User: The target is the XisI protein from Chloroflexota: MDRIDDYVEVVRHAVADYANATTFQASTFFSQDDEHDIYSVIVVPDLPRPFPARVVVMARIVGENIVIDEDTTDRPLYEALLRRGIPREKIILAYAGEQPPASN

The starting nanobody, numbered sequentially, is: EVQLVESGGGLVQAGGSLGLSCSASGLTFSSYALGWYRQAPGKQREFVARITSGGSIVYADTVKGRFTISRDNAKNTVYLQMNSLKPEDTAVYYCSSIPEIGEQYWGQGTLVTVSS

Reply: All structures and binding changes described here are computational predictions, not experimental observations.

User: What do T52S, S53N and E100I do to the binder?

Reply: Binder T52 rests against target D74 and P76, and S53 hydrogen-bonds to D74. Binder E100 contacts target V56 and T73, while its backbone bonds to R54 and T72. The variant is computed to be strongly unfavorable. No reliable pose emerges, perhaps because two binding loops are disturbed at once.

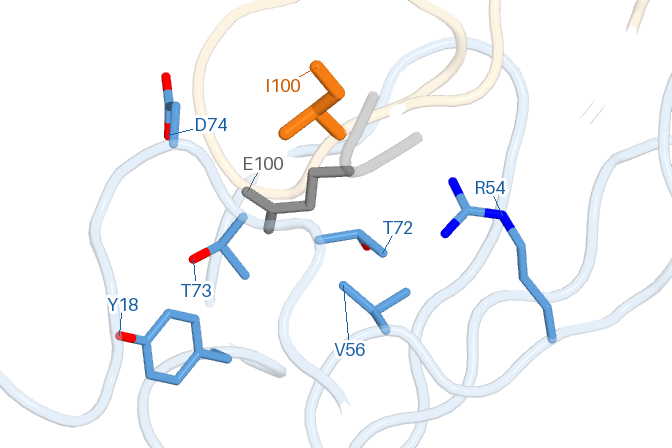
E100I is shown near target R54, V56 and T72, with the old side chain gray, the new one orange and target residues blue. The close-ups each come from a single predicted structure, whose polar contacts are dashed; the text counts only contacts that most of the models share.

User: What about A33N, E100D and E103L?

Reply: Besides E100, this changes two peripheral residues: A33 grazes target D74, and E103 grazes target P50 and F51. The computed effect is strongly unfavorable. The binder cannot be placed with confidence, so keeping the charge at 100 appears insufficient in this combination.

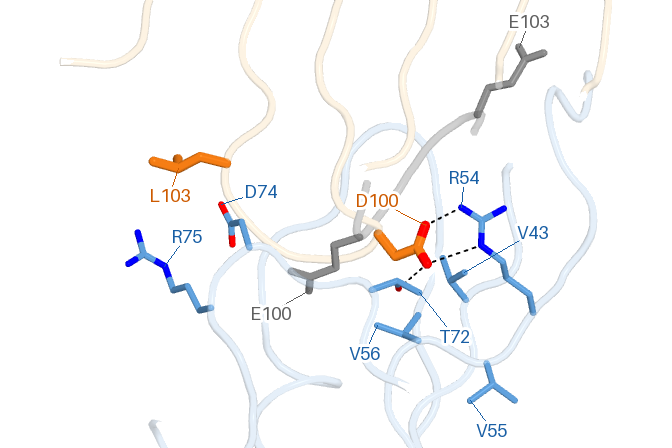
E100D and E103L are shown with target V43, R54 and T72.

User: And G54V, V58I and E100P?

Reply: Binder G54 skims target D74, V58 lies against target Y95, and E100 makes its backbone bonds. This set is also computed to be highly unfavorable, with no dependable pose. Proline lacks a backbone NH and could disrupt the pairing with target T72, though its effect is not isolated.

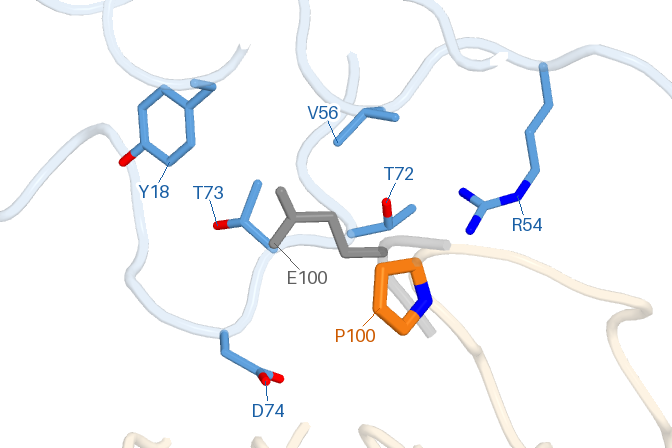
E100P is shown with target R54, T72 and T73.

User: How do S53R, V58I and I101T fare?

Reply: Originally S53 bonds to target D74, V58 meets target Y95, and I101 contacts target T23 and V43. The result is computed to be strongly unfavorable. Binder R53 gains a salt bridge to D74, I58 shifts to target Y78, and T101 keeps the same neighbors. Less hydrophobic burial at 101 may contribute.

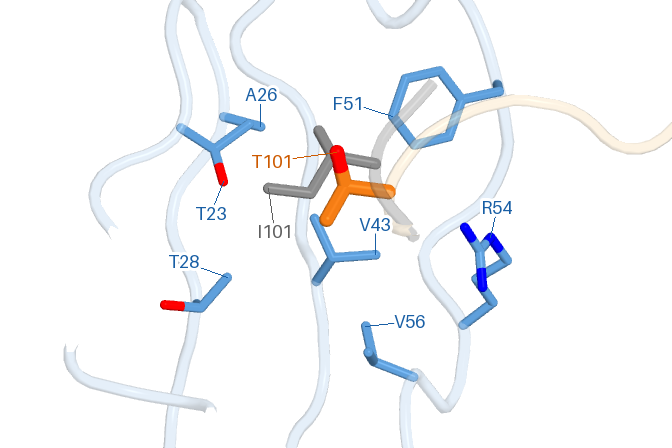
I101T is shown with target T23 and V43.

User: What happens with V58W and E100S?

Reply: These replace the valine on target Y95 and the glutamate on target V56 and T73. The pair is computed to be very unfavorable, and the pose is uncertain. Tryptophan may be too bulky, but the two effects cannot be separated.

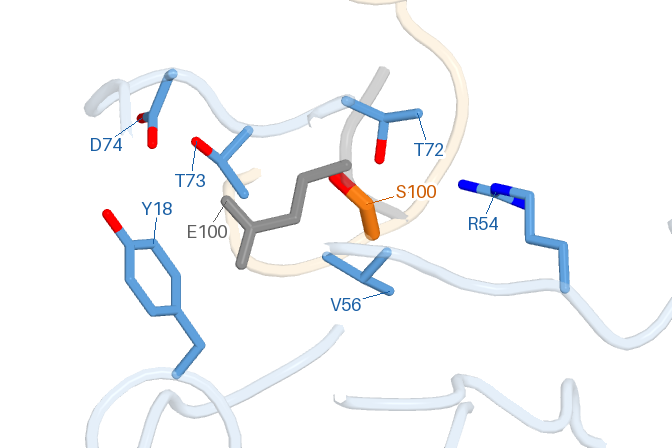
E100S is shown with target V56, T72 and T73.

User: And G54S alone?

Reply: Binder G54 only brushes target D74. The substitution is computed to be neutral. Serine adds a hydrogen bond to the D74 backbone, which may merely replace one with water. The starting sequence remains the best design so far.

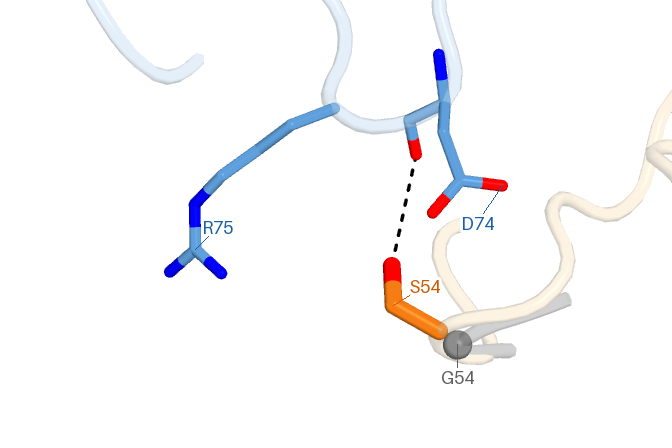
G54S is shown with target D74 and R75.

User: What do I98T and P99N do?

Reply: In the binder's CDR3 loop, I98 leans on target T72, and the P99 backbone bonds to target R54. This pair is computed to be favorable and joins the best design so far. T98 still meets T72, which N99 only grazes. Binder A33 gains packing and a backbone hydrogen bond with target D74, and F47 reaches target Y95, while binder R50 loses its bonds to target T72 and T73. Removing proline may let the loop resettle, although neither substitution is tested alone.

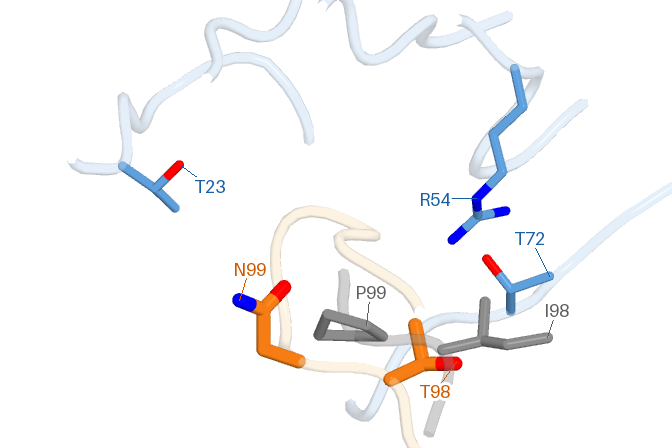
I98T and P99N are shown with target R54 and T72, with the old binder overlaid on the new pose.

User: Building on that, what about S31Y?

Reply: Binder S31, in CDR1, has only marginal contact with target D74. Tyrosine is computed to be unfavorable. It is just as marginal, so the contacts do not explain the loss.

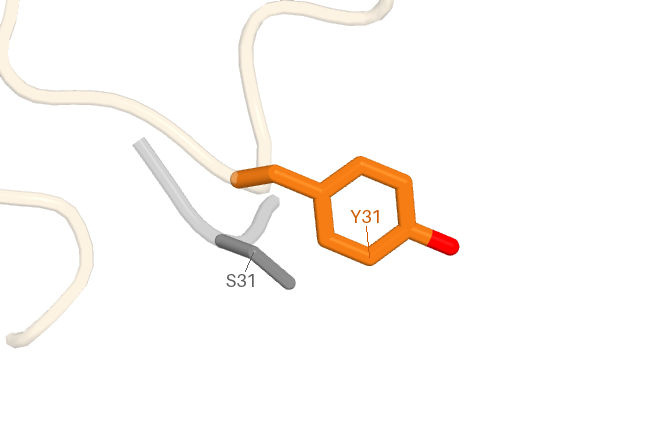
S31Y is shown with no target residue close enough to draw.

User: And R50N with Q104E?

Reply: Binder R50 now hydrogen-bonds to the backbone of target D71, and Q104 lies against target R54. The computed outcome is strongly unfavorable. E104 forms a salt bridge with R54, but N50 only skims target T73. Losing arginine's reach may outweigh the new charge pair.

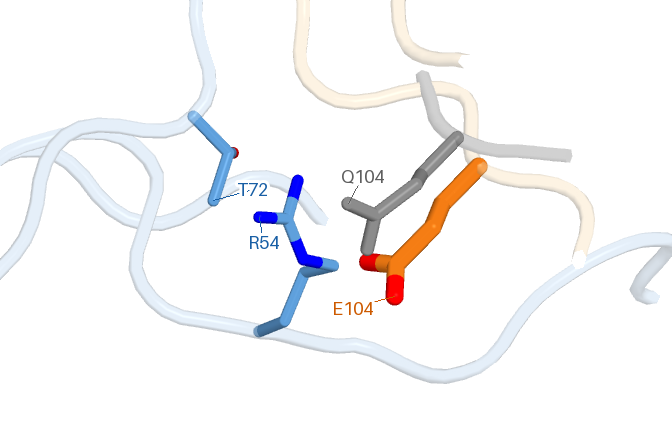
Q104E is shown with target R54 and T72.

User: What about Y32H, R50E and G102F?

Reply: Binder Y32 brushes target D74, R50 bonds to target D71, and the G102 backbone bonds to target R54. Together the substitutions are computed to be highly unfavorable, leaving no reliable pose. Glutamate could be repelled by D71, and phenylalanine could crowd the space around glycine.

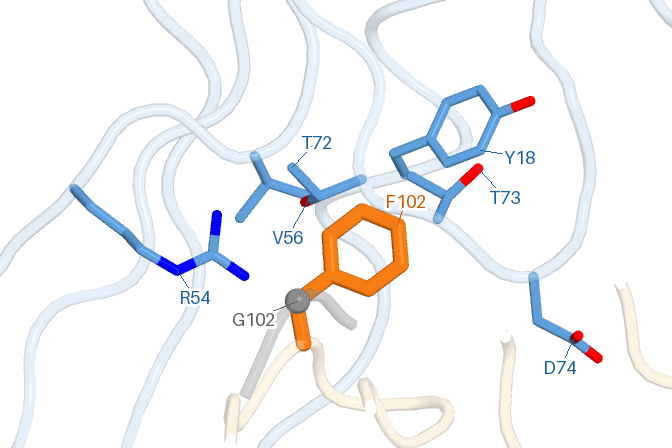
G102F is overlaid on the earlier pose, near target R54, V56 and T72.

User: How do S56N, Y59H and T98L compare?

Reply: Binder S56 hydrogen-bonds to target E79, Y59 grazes target A96, and T98 meets target T72. This variant is computed to be strongly unfavorable. N56 keeps the E79 bond and adds target P76 and Y78, H59 and L98 keep their neighbors, and binder I101 leaves target T23. These contacts do not clearly account for so large a penalty.

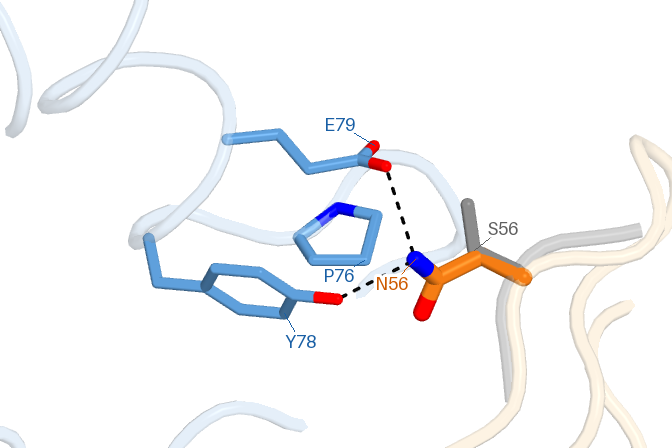
S56N is shown with target P76, Y78 and E79.

User: What does S31A do?

Reply: The serine scarcely reaches target D74. Computed binding is essentially unchanged, and the substitution is not kept. Alanine stays equally peripheral, which may explain its tolerance, though binder I101 moves from target T23 to Q25 and T98 leaves target T72.

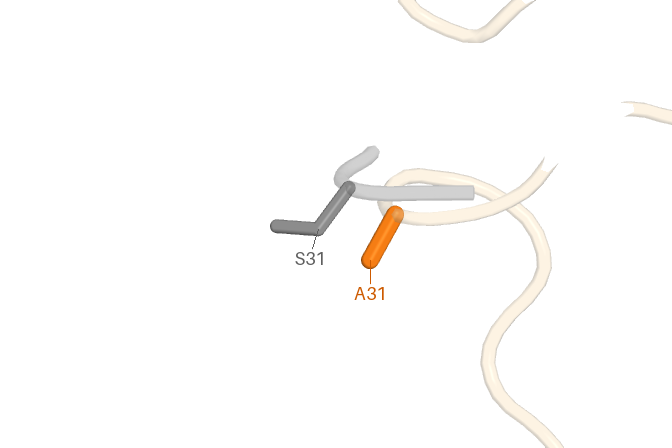
S31A is shown with no target residue within drawing range.

User: And R50G, I101N and Q104I?

Reply: The old residues engage target D71, T23 and R54, respectively. Replacing all three is computed to be very unfavorable. The pose becomes uncertain, plausibly because several supports disappear together.

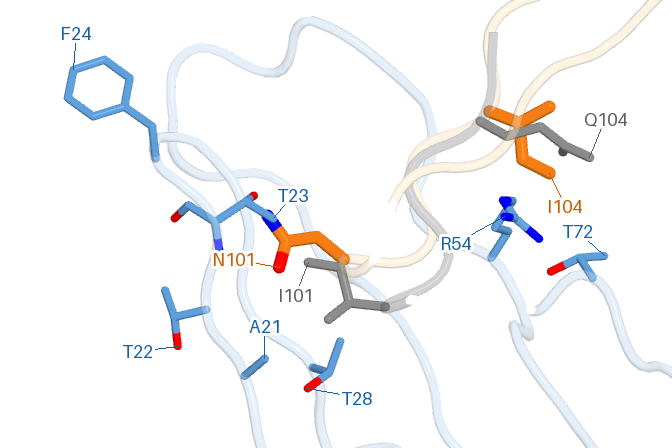
I101N and Q104I are overlaid on the earlier pose, near target T23 and R54.

User: What about Y32K and T52K?

Reply: Binder Y32 skims target D74, while T52 fits against target D74 and P76. The lysines are computed to be strongly unfavorable, with no dependable pose. Although D74 is acidic, a long charged side chain may fit poorly where threonine sits, near target R75.

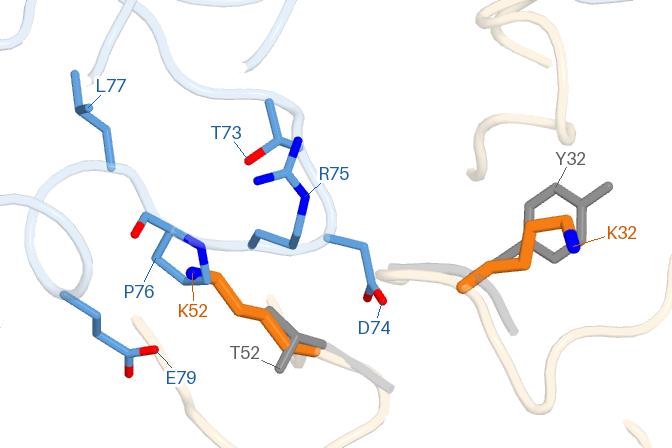
T52K and Y32K are overlaid on the earlier pose, near target D74, R75 and P76.

User: And R50S by itself?

Reply: Binder R50 bonds to the target D71 backbone. The substitution is computed to be unfavorable. Serine makes no lasting target contact, suggesting that arginine's length and hydrogen-bond donors matter, consistent with the other replacements there.

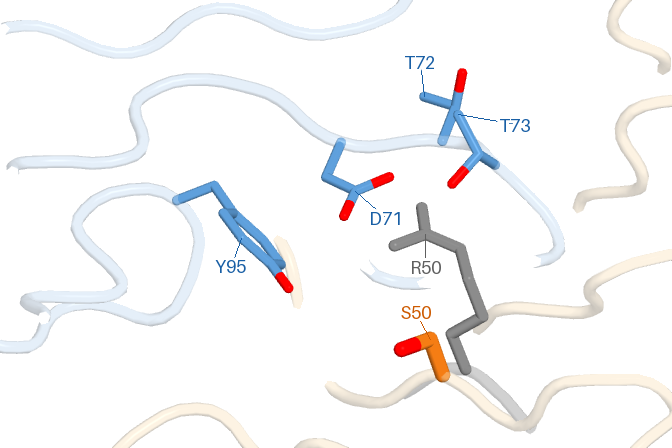
R50S is shown with target D71, T72 and T73.

User: What do S31D, A33G and E100S do?

Reply: Binder S31 grazes target D74, A33 contacts and bonds to it, and E100 now forms a salt bridge with target R75. The combination is computed to be favorable, and all three enter the best design so far. D31 stays peripheral, G33 keeps the backbone bond, and S100 rests against R75. Binder T98 gains a bond to the target T72 backbone, and R50 regains contact with T72. Smaller residues may allow a closer fit. E100S also appears in the unfavorable V58W variant, so its companions or the shifted loop probably matter.

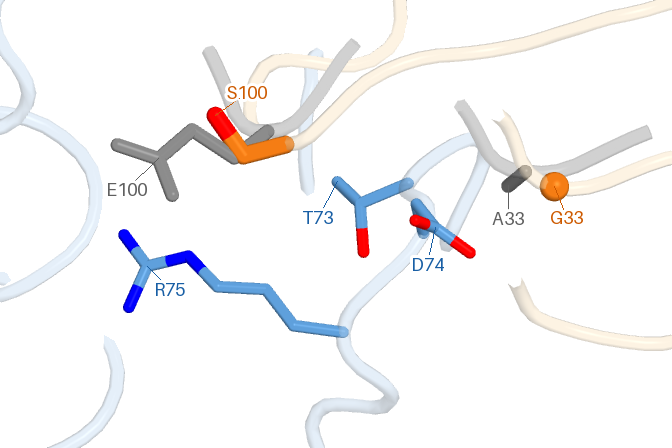
E100S and A33G are shown with target T73, D74 and R75.

User: From there, what about Y32L, S100L and I101L?

Reply: Binder Y32 brushes target D74, while S100 and I101 meet target R75 and T23. The three leucines are computed to be highly unfavorable. No trustworthy pose remains, possibly because their shapes disrupt the loops' fit.

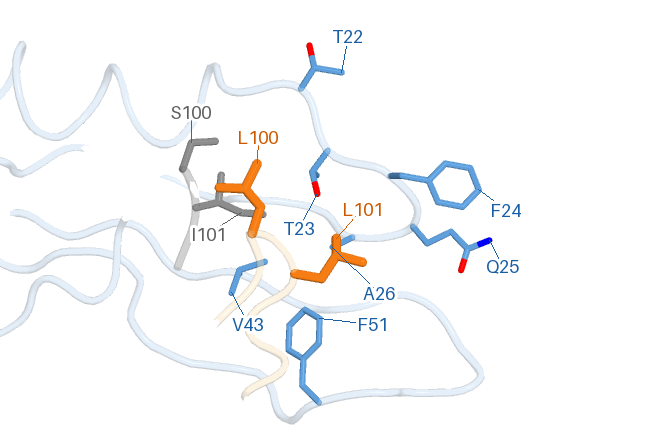
I101L and S100L are overlaid on the earlier pose, near target T23, V43 and F51.

User: And E103I?

Reply: Binder E103 now lies against target F51. Isoleucine is computed to be favorable and is carried forward. It contacts both target V43 and F51, and binder G102 gains a backbone bond to target T72. A nonpolar side chain probably suits this hydrophobic patch better than a carboxylate.

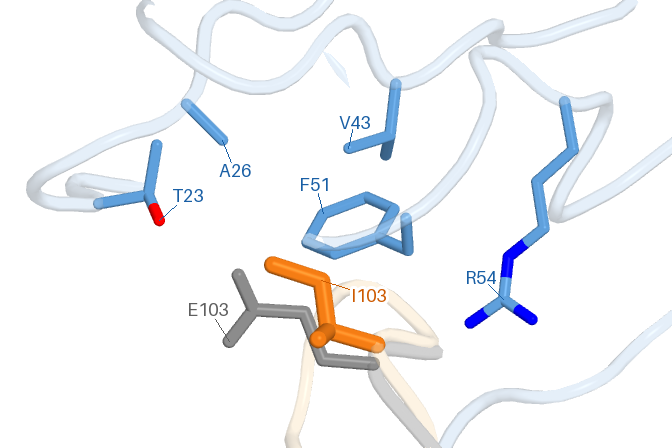
E103I is shown with target V43 and F51.

User: What does V58A do?

Reply: Binder V58 now nestles against target Y78 and L93. Trimming it is computed to be unfavorable. Alanine holds no consistent contact, and binder R50 loses its packing against target T72. A methyl group seems too short to reach this patch.

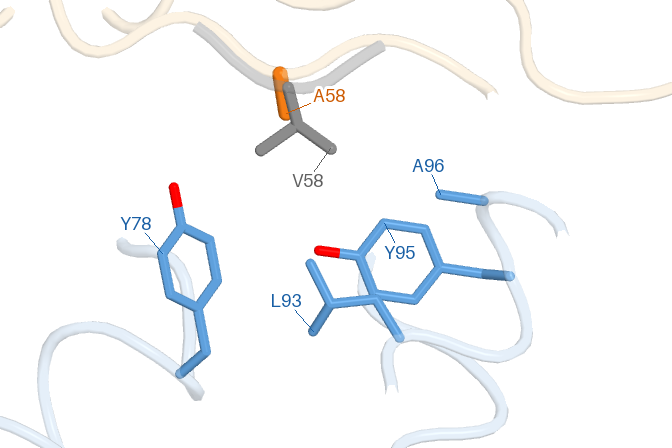
V58A is shown with target Y78, L93 and Y95.

User: Which design is best overall?

Reply: It carries S31D, A33G, I98T, P99N, E100S and E103I, and is computed to be far more favorable than the start, with a confidently predicted interface: EVQLVESGGGLVQAGGSLGLSCSASGLTFSDYGLGWYRQAPGKQREFVARITSGGSIVYADTVKGRFTISRDNAKNTVYLQMNSLKPEDTAVYYCSSTNSIGIQYWGQGTLVTVSS

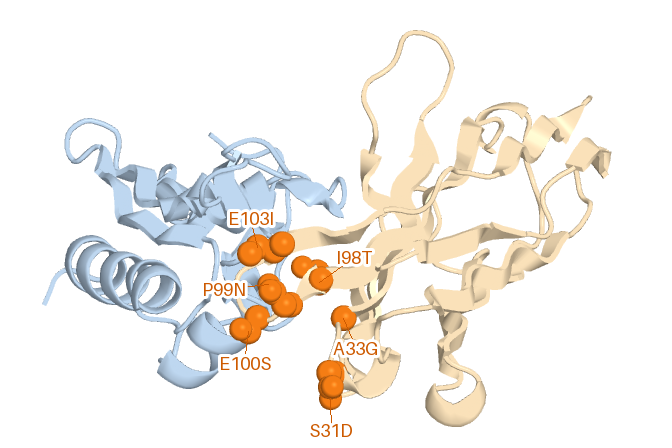
The final complex is shown with the target pale blue, the binder pale orange and changed side chains as orange spheres.

User: What does this target want from a binder?

Reply: The predictions favor a close, polar fit along target D71 to P76. That means a long arginine at binder position 50, compact T52, S53 and T98, and backbone hydrogen bonds from G33, N99, S100 and G102.

On the flanks they favor nonpolar side chains: I103 on target V43 and F51, V58 on target Y78 and L93, and I101 on target T23. The model also pairs binder S56, F47, D61 and K64 with target E79, Y95, A96 and E98, respectively, though the last three binder positions are never varied.

The predictions argue against shortening R50 or V58 and against tyrosine at 31. Extra bulk at 52, 58, 98, 100 or 102 also looks risky, but that evidence comes only from combined substitutions. An added salt bridge or hydrogen bond does not guarantee better predicted binding.